# Shaping a minibinder against a Burkholderiaceae sulfurtransferase

A tryptophan, with its broad, flat ring, was the landmark of the site we will explore. It lay on a strand of our target, a rhodanese-related sulfurtransferase from Burkholderiaceae.

Here is the target: MIDSLTALQRWYESRCDGVWEHAHGIEVVTLDNPGWKVKLDGATSGKVIDLSIERNESDWISVRATSAEFTGYGGPGNLQELLLLAVEWIDWRATNDEGQSDR

And here is the starting minibinder, 75 residues long: RKKKPMELPPEAELMENYSDELLATATFLRVLDGYTFYYGEYKGERMAFALDENGNLYVMRRVVMYRAIAEWQNQ

A model of the two together, with the target as the first chain:
């Protein structure tokens, strides 16, 4: 099982072509909430997500993603969870490519 | 970088009527960009409140507040 960091790194590397990376990429930053922001953009077929989970004041996530952009926020302990959701977002096409329903 | 003014999302509902007692029993959290945020109880659920400078009070799920603050701070 590949970990989230490796999956995100491979995704970023696969997108770099001398042009794309000048406007797109991966952003992981801390927030004074406190918390984390994880943003990926510049895709074409990511999973649409609208997810809001609140377990307590410090344990929460809020992810909104289109096919082109993933933006996730969470509490200070939620970085790994956000990264797992980001991996699911980048893998959506690979695991759910349904151009034809052959099963 | 200049920040745009904070805008509460549509999930934040304007309260038509509220008493001063509601805010007196709520827990102050912080002031950001002209909003005073609180935690409190509303209709039996733990919620967040935002009071603007005009005295309008908005109620929302706490995660809605967390995201709104995060989006504003990281723009």
């Amino acid at each position: 099982m590949i970990d989230s960091l490796t999956a995100l790194q491979r995704w970023y590397e696969s997108r770099c072509d001398g042009v794309w990376e000048h406007a797109h990429g991966i952003e992981v930053v801390t927030l004074d909430n406190p918390g984390w922001k994880v943003k990926l953009d510049g895709a074409t077929s990511g999973k649409v997500i609208d997810l809001s989970i609140e377990r307590n004041e410090s344990d929460w996530i809020s992810v909104r993603a289109t096919s082109a952009e993933f933006t996730g926020y969470g509490g200070p302990g939620n970085l790994q969870e956000l990264l797992l959701l980001a991996v699911e977002w980048i893998d959506w096409r690979a695991t759910n490519d349904e151009g034809q329903s052959d099963r | 970088r200049k920040k745009k003014p904070m805008e509460l999302p549509p999930e934040a509902e304007l309260m038509e009527n509220y008493s001063d007692e509601l805010l007196a029993t709520a827990t102050f959290l912080r002031v950001l960009d002209g909003y005073t945020f609180y935690y409190g109880e509303y209709k039996g659920e733990r919620m967040a409140f935002a009071l603007d400078e005009n005295g309008n009070l908005y109620v929302m799920r706490r995660v809605v507040m967390y995201r709104a603050i995060a989006e504003w701070q990281n723009q």

Keep in mind that all the structures and binding effects were computed, and none was measured at the bench. Each variant was built on the best design so far, which I call the parent sequence, and judged against it.

## Variant 1: Y39F/Y66Q

We begin with two binder tyrosines, Y39 on the second strand and Y66 on the second helix. Neither had assignable contacts, because the starting design could not be placed reliably.

Predicted affinity rose sharply, and this became the parent sequence. F39 rested against target E57, while Q66 lay on target W60 and hydrogen-bonded to N33 through both backbone and side chain. An amide plausibly suited this polar rim, though the two replacements shared the credit.

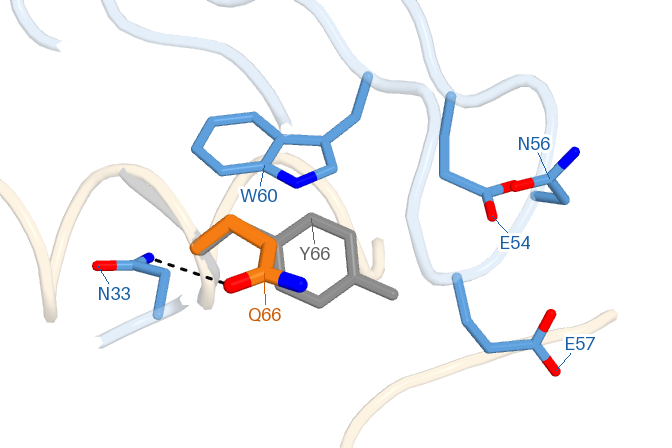
Y66Q near target N33, E57 and W60, with the old side chain gray, the new one orange and target residues blue. These views use one predicted model apiece and draw its polar contacts as dashes; a bond that most other predictions lack is treated as absent in the text.

## Variant 2: R62P/R67L/E71K

Along the binder's second helix, R62 had touched target E54 and formed a salt bridge with E57. R67 had hydrogen-bonded to target S62 beside R64 and Y73, and E71 had also met Y73.

The calculation strongly disfavored this variant. P62 lost the salt bridge and L67 the hydrogen bond, while K71 stayed on Y73. Those losses probably mattered, and proline may have strained the helix.

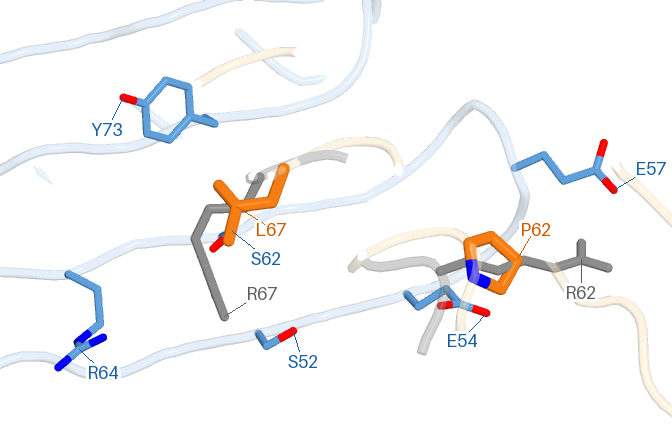
R67L and R62P with target E54, E57, S62 and Y73.

## Variant 3: V63Y/A70L

Two small helix residues grew. Binder V63 had nestled against target S52, I53 and W60, and A70 against target Y73.

The pair was predicted to be highly damaging, leaving no trustworthy binding arrangement. Perhaps the added bulk held the helix off the target's strands.

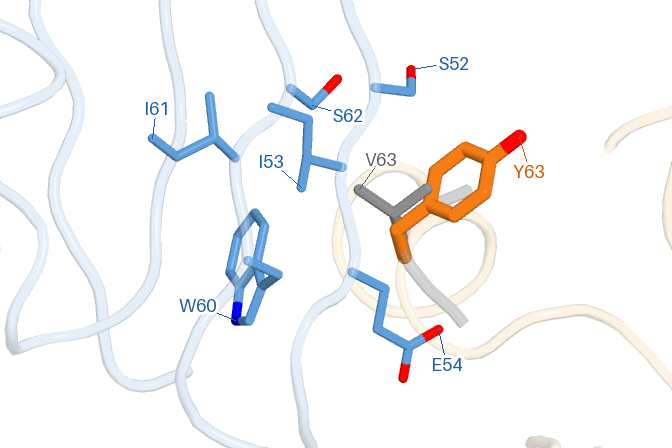
V63Y beside target S52, I53 and W60.

## Variant 4: F39N/I69S/E71V

In the parent sequence, F39 had leaned on target E57, I69 had grazed target D32 and N33, and E71 had contacted target Y73.

This variant was expected to be a much weaker binder, and its placement was uncertain. Losing hydrophobic surface at 39 and 69 was one possible cause.

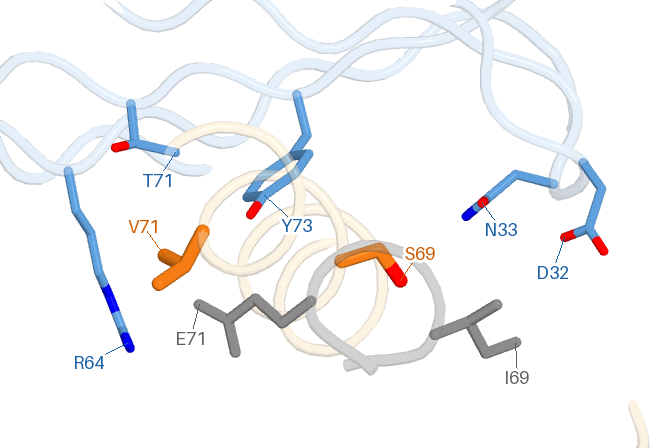
I69S and E71V overlaid on the parent's pose, near target D32, N33, R64 and Y73.

## Variant 5: Q66F/Q73V

Next, two binder glutamines became hydrophobic. Q66 had linked target N33 and W60, while Q73 had touched target L31 and hydrogen-bonded to D32 and N33.

Predicted affinity fell steeply, and no dependable complex emerged. Neither new side chain could form hydrogen bonds, which likely loosened the hold on the target's loop.

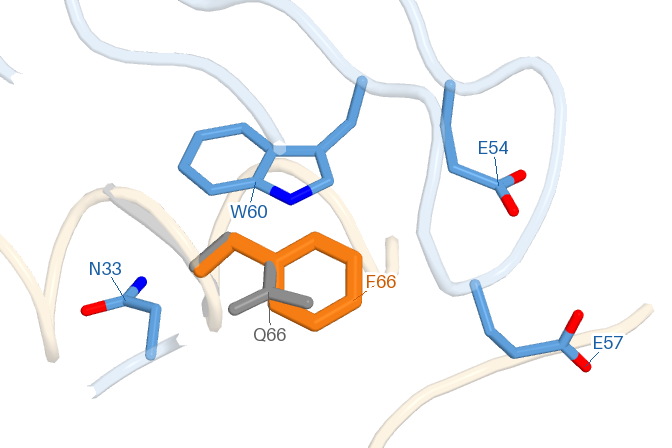
Q66F among target N33, E54, E57 and W60.

## Variant 6: R46K/R67L

R46, on the binder's third strand, had paired with target E54. R67 had stretched across target S62, R64 and Y73.

Together the replacements were predicted to be severely deleterious. K46 found no lasting partner, and L67 kept its packing on S62 and Y73 without the hydrogen bond. Removing a positive charge beside R64 apparently could not repay these losses.

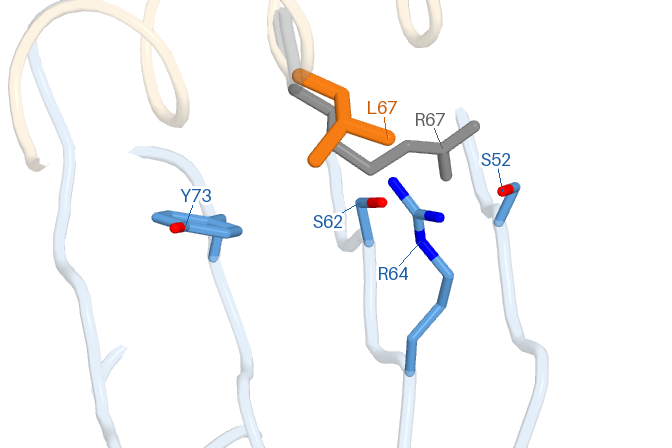
R67L facing target S62, R64 and Y73.

## Variant 7: R62K/I69N/E71V

Here the binder changed at R62, which had engaged target E54 and E57, at I69, which had brushed the target's D32 and N33, and at E71, which had lain against target Y73.

A large drop in predicted affinity followed. With the binder's position unresolved, contacts could not tell us why.

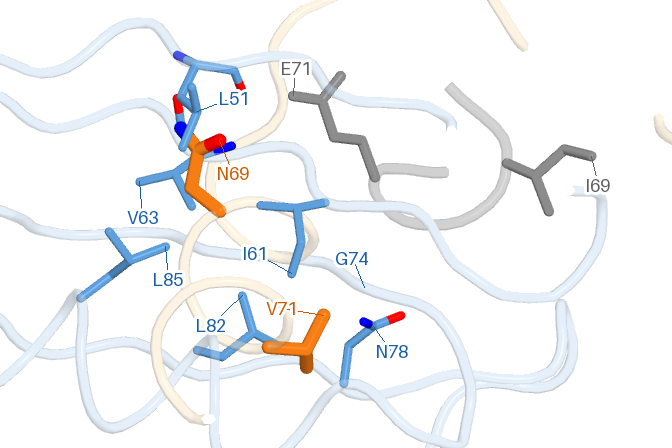
E71V and I69N superimposed on the parent's pose, with target L51, I61, V63 and L82.

## Variant 8: R62L/Q66R

This variant removed the binder arginine beside target E54 and E57, and put one where Q66 had met target N33 and W60.

It was heavily disfavored by the calculation. L62 still touched E57, and R66 reached the backbones of N33 and E57, but glutamine's pair of bonds to N33 was not reproduced. Binder R30 also lost its hydrogen bond to target D32, suggesting that the longer side chain disturbed the fit along that loop.

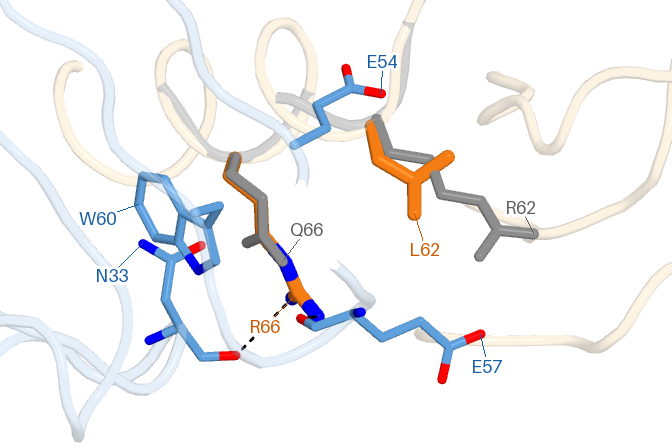
Q66R and R62L with target N33, E54, E57 and W60.

## Variant 9: E11A/I69N/N74E

E11, in a binder loop, had formed a salt bridge with target R64. On the helix, I69 had skimmed target D32 and N33, and N74 had touched target K37.

The result was expected to bind far more weakly. It had no reliable placement, so the cause stayed open, although every variant with a polar residue at 69 had fared similarly.

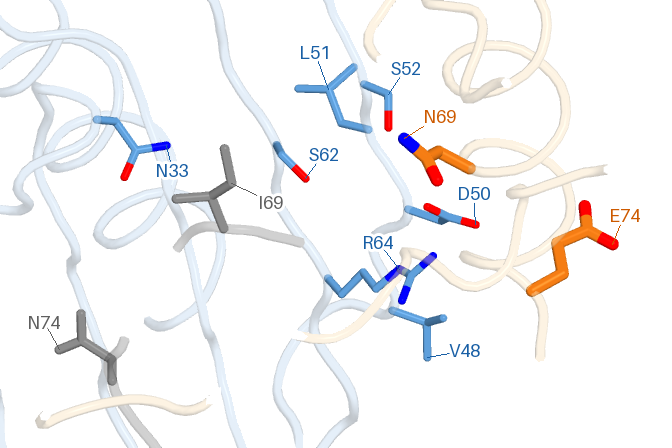
I69N and N74E laid over the parent's pose, with target N33, S52, S62 and R64.

## Variant 10: R46Q/N74A

Binder R46 had been paired with target E54, and N74 had rested on target K37.

These replacements were predicted to be neutral, and the parent sequence was retained. Q46 made no persistent contact, A74 still reached K37, and binder residues 62 and 63 gained backbone hydrogen bonds to E54. The salt bridge thus looked dispensable, which casts suspicion on R67L in variant 6.

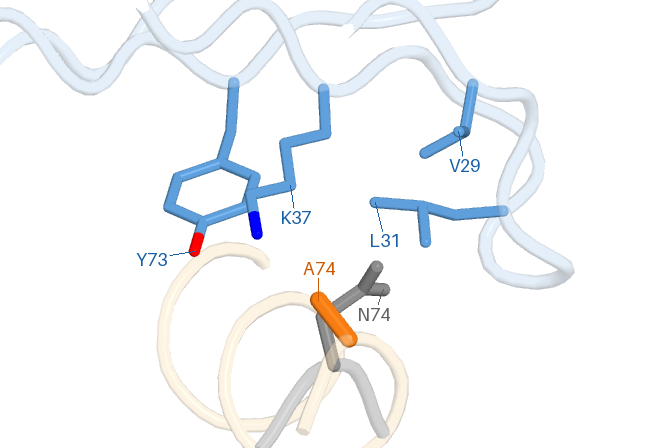
N74A near target L31, K37 and Y73.

## Variant 11: V31T/R62M

V31, on the binder's first strand, had no regular target contact. R62 had lain along target E54 with its charge on E57.

The calculation favored this pair, and both were carried forward. T31 stayed out of contact, while M62 fitted against target E54, N56 and E57 and made a backbone hydrogen bond to E54. Binder R61 now paired with E54 and R46 with E57. Methionine may have supplied packing while nearby arginines balanced the acids, though T31 could have contributed indirectly.

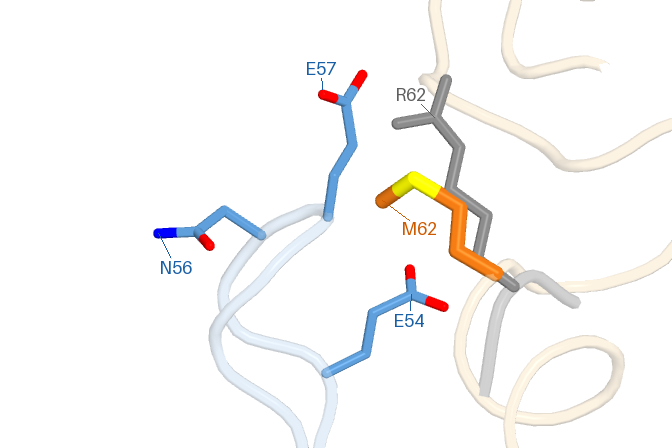
R62M against target E54, N56 and E57.

## Variant 12: K4N/S19K/M47R

These binder positions lay in a loop, the first helix and the third strand, and none had consistently touched the target.

Predicted affinity was essentially unchanged, so the replacements were not kept. The new residues also stayed clear. Salt bridges from binder E11 to target R64 and from R61 to target E54 disappeared, hinting that neither was essential.

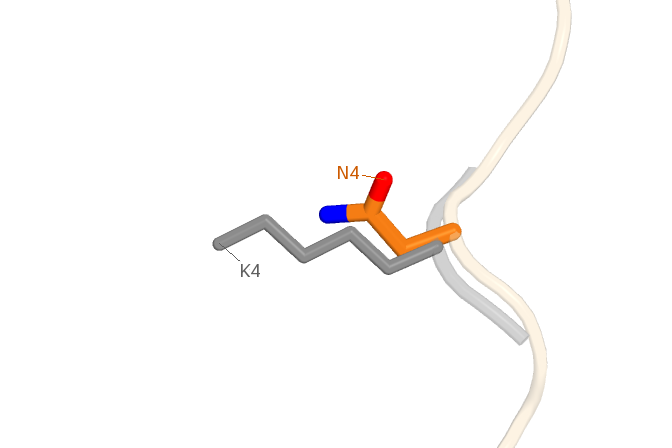
K4N, with no target residue near enough to draw.

## Variant 13: R46Q/Q66R

By now binder R46 was paired with target E57, and Q66 had added a bond to the E57 backbone to its N33 and W60 contacts.

Predicted affinity plunged. Q46 lost contact, and R66 gained a salt bridge to target E54 but lacked the side-chain bonds to N33 and the E57 backbone. Since R46Q had been tolerated in an earlier background, Q66R was the likelier culprit.

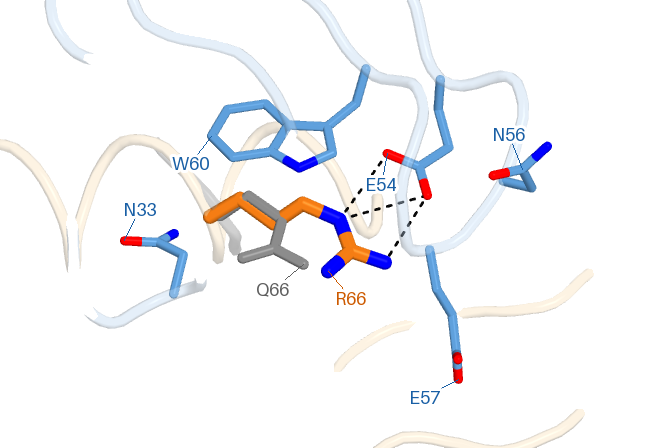
Q66R amid target N33, E54, E57 and W60.

## Variant 14: M62R/Q66N

Binder M62, which had covered target E54, N56 and E57, reverted to arginine. Q66, which had spanned target N33, W60 and E57, was shortened by one carbon.

This was expected to be a weaker binder. R62 formed salt bridges with both acids, while binder R61 lost its own. N66 held N33 and W60 but missed the E57 backbone, presumably for lack of reach.

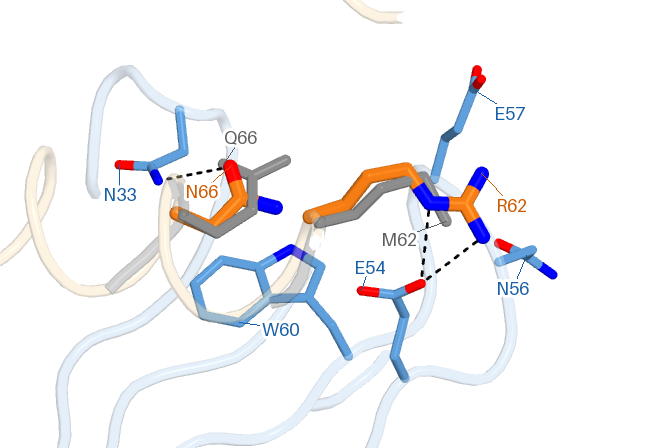
M62R and Q66N with target N33, E54, E57 and W60.

## Variant 15: K2P/S19K/L29H

Binder K2 sat in a loop, S19 on the first helix and L29 on the first strand, all without stable target contacts.

The combination was predicted to be beneficial and became the parent sequence. Of the three, only H29 reached the target, lightly brushing N33. Meanwhile binder E71 took over from E11 as the partner of target R64. These modest shifts did not clearly explain the gain.

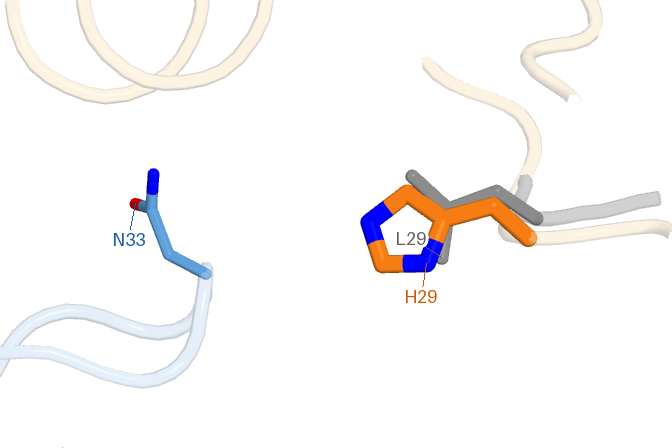
L29H beside target N33.

## Variant 16: H29Y/A70L

Binder H29 had just reached target N33, and A70 had sat against target Y73.

Enlarging both was predicted to be very damaging. Y29 bonded to the N33 backbone, and L70 spread over target L31, N33, W60 and Y73. Yet binder Q66 lost its backbone bond to N33 and its bond to the E57 backbone. Leucine may have acted as a wedge, consistent with variant 3, although A70L was never tested alone.

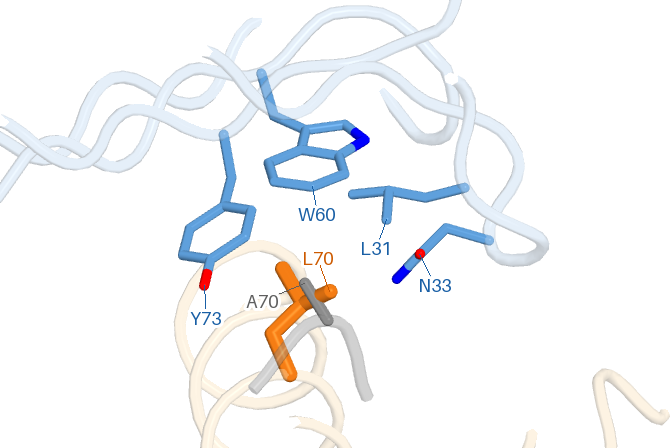
A70L among target L31, N33, W60 and Y73.

## What the target asked of a binder

The best design was variant 15, carrying K2P/S19K/L29H/V31T/Y39F/R62M/Y66Q. Its interface was modelled with confidence, and its predicted affinity stood far above that of the start.

Its sequence was: RPKKPMELPPEAELMENYKDELLATATFHRTLDGYTFYFGEYKGERMAFALDENGNLYVMRMVVMQRAIAEWQNQ

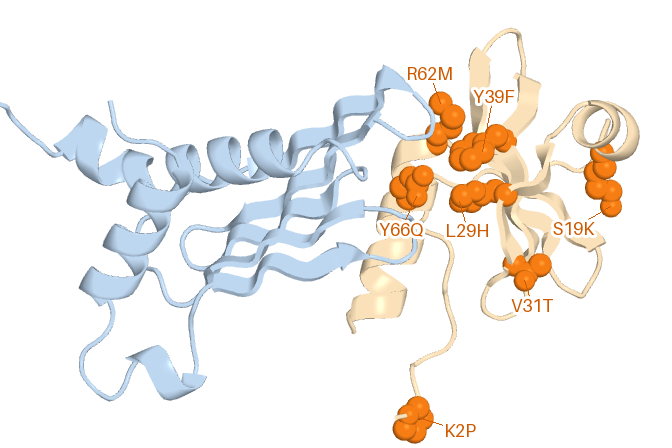
The final complex, with the target pale blue, the binder pale orange and side chains that differ from the start as orange spheres.

So what should you take home? The predictions favored an interface carried by the binder's second helix. At its center they preferred glutamine at 66, lying on target W60 and bonding to N33 and the E57 backbone. Binder Q73 and R30 added polar contacts at target D32, while R67 offered a long hydrogen-bond donor to target S62. Around the target's acidic E54 and E57, the favored arrangement was packing from M62 and F39, with positive charge nearby.

Most replacements were tested in groups, so the warnings remain inferences. The calculation disfavored variants with bulk in place of V63 or A70, polar residues in place of I69, leucine at 67, valine or lysine at 71, or an aromatic, longer or shorter side chain at 66. Above all, it favored preserving the central glutamine's hydrogen bonds over adding packing or salt bridges at their expense.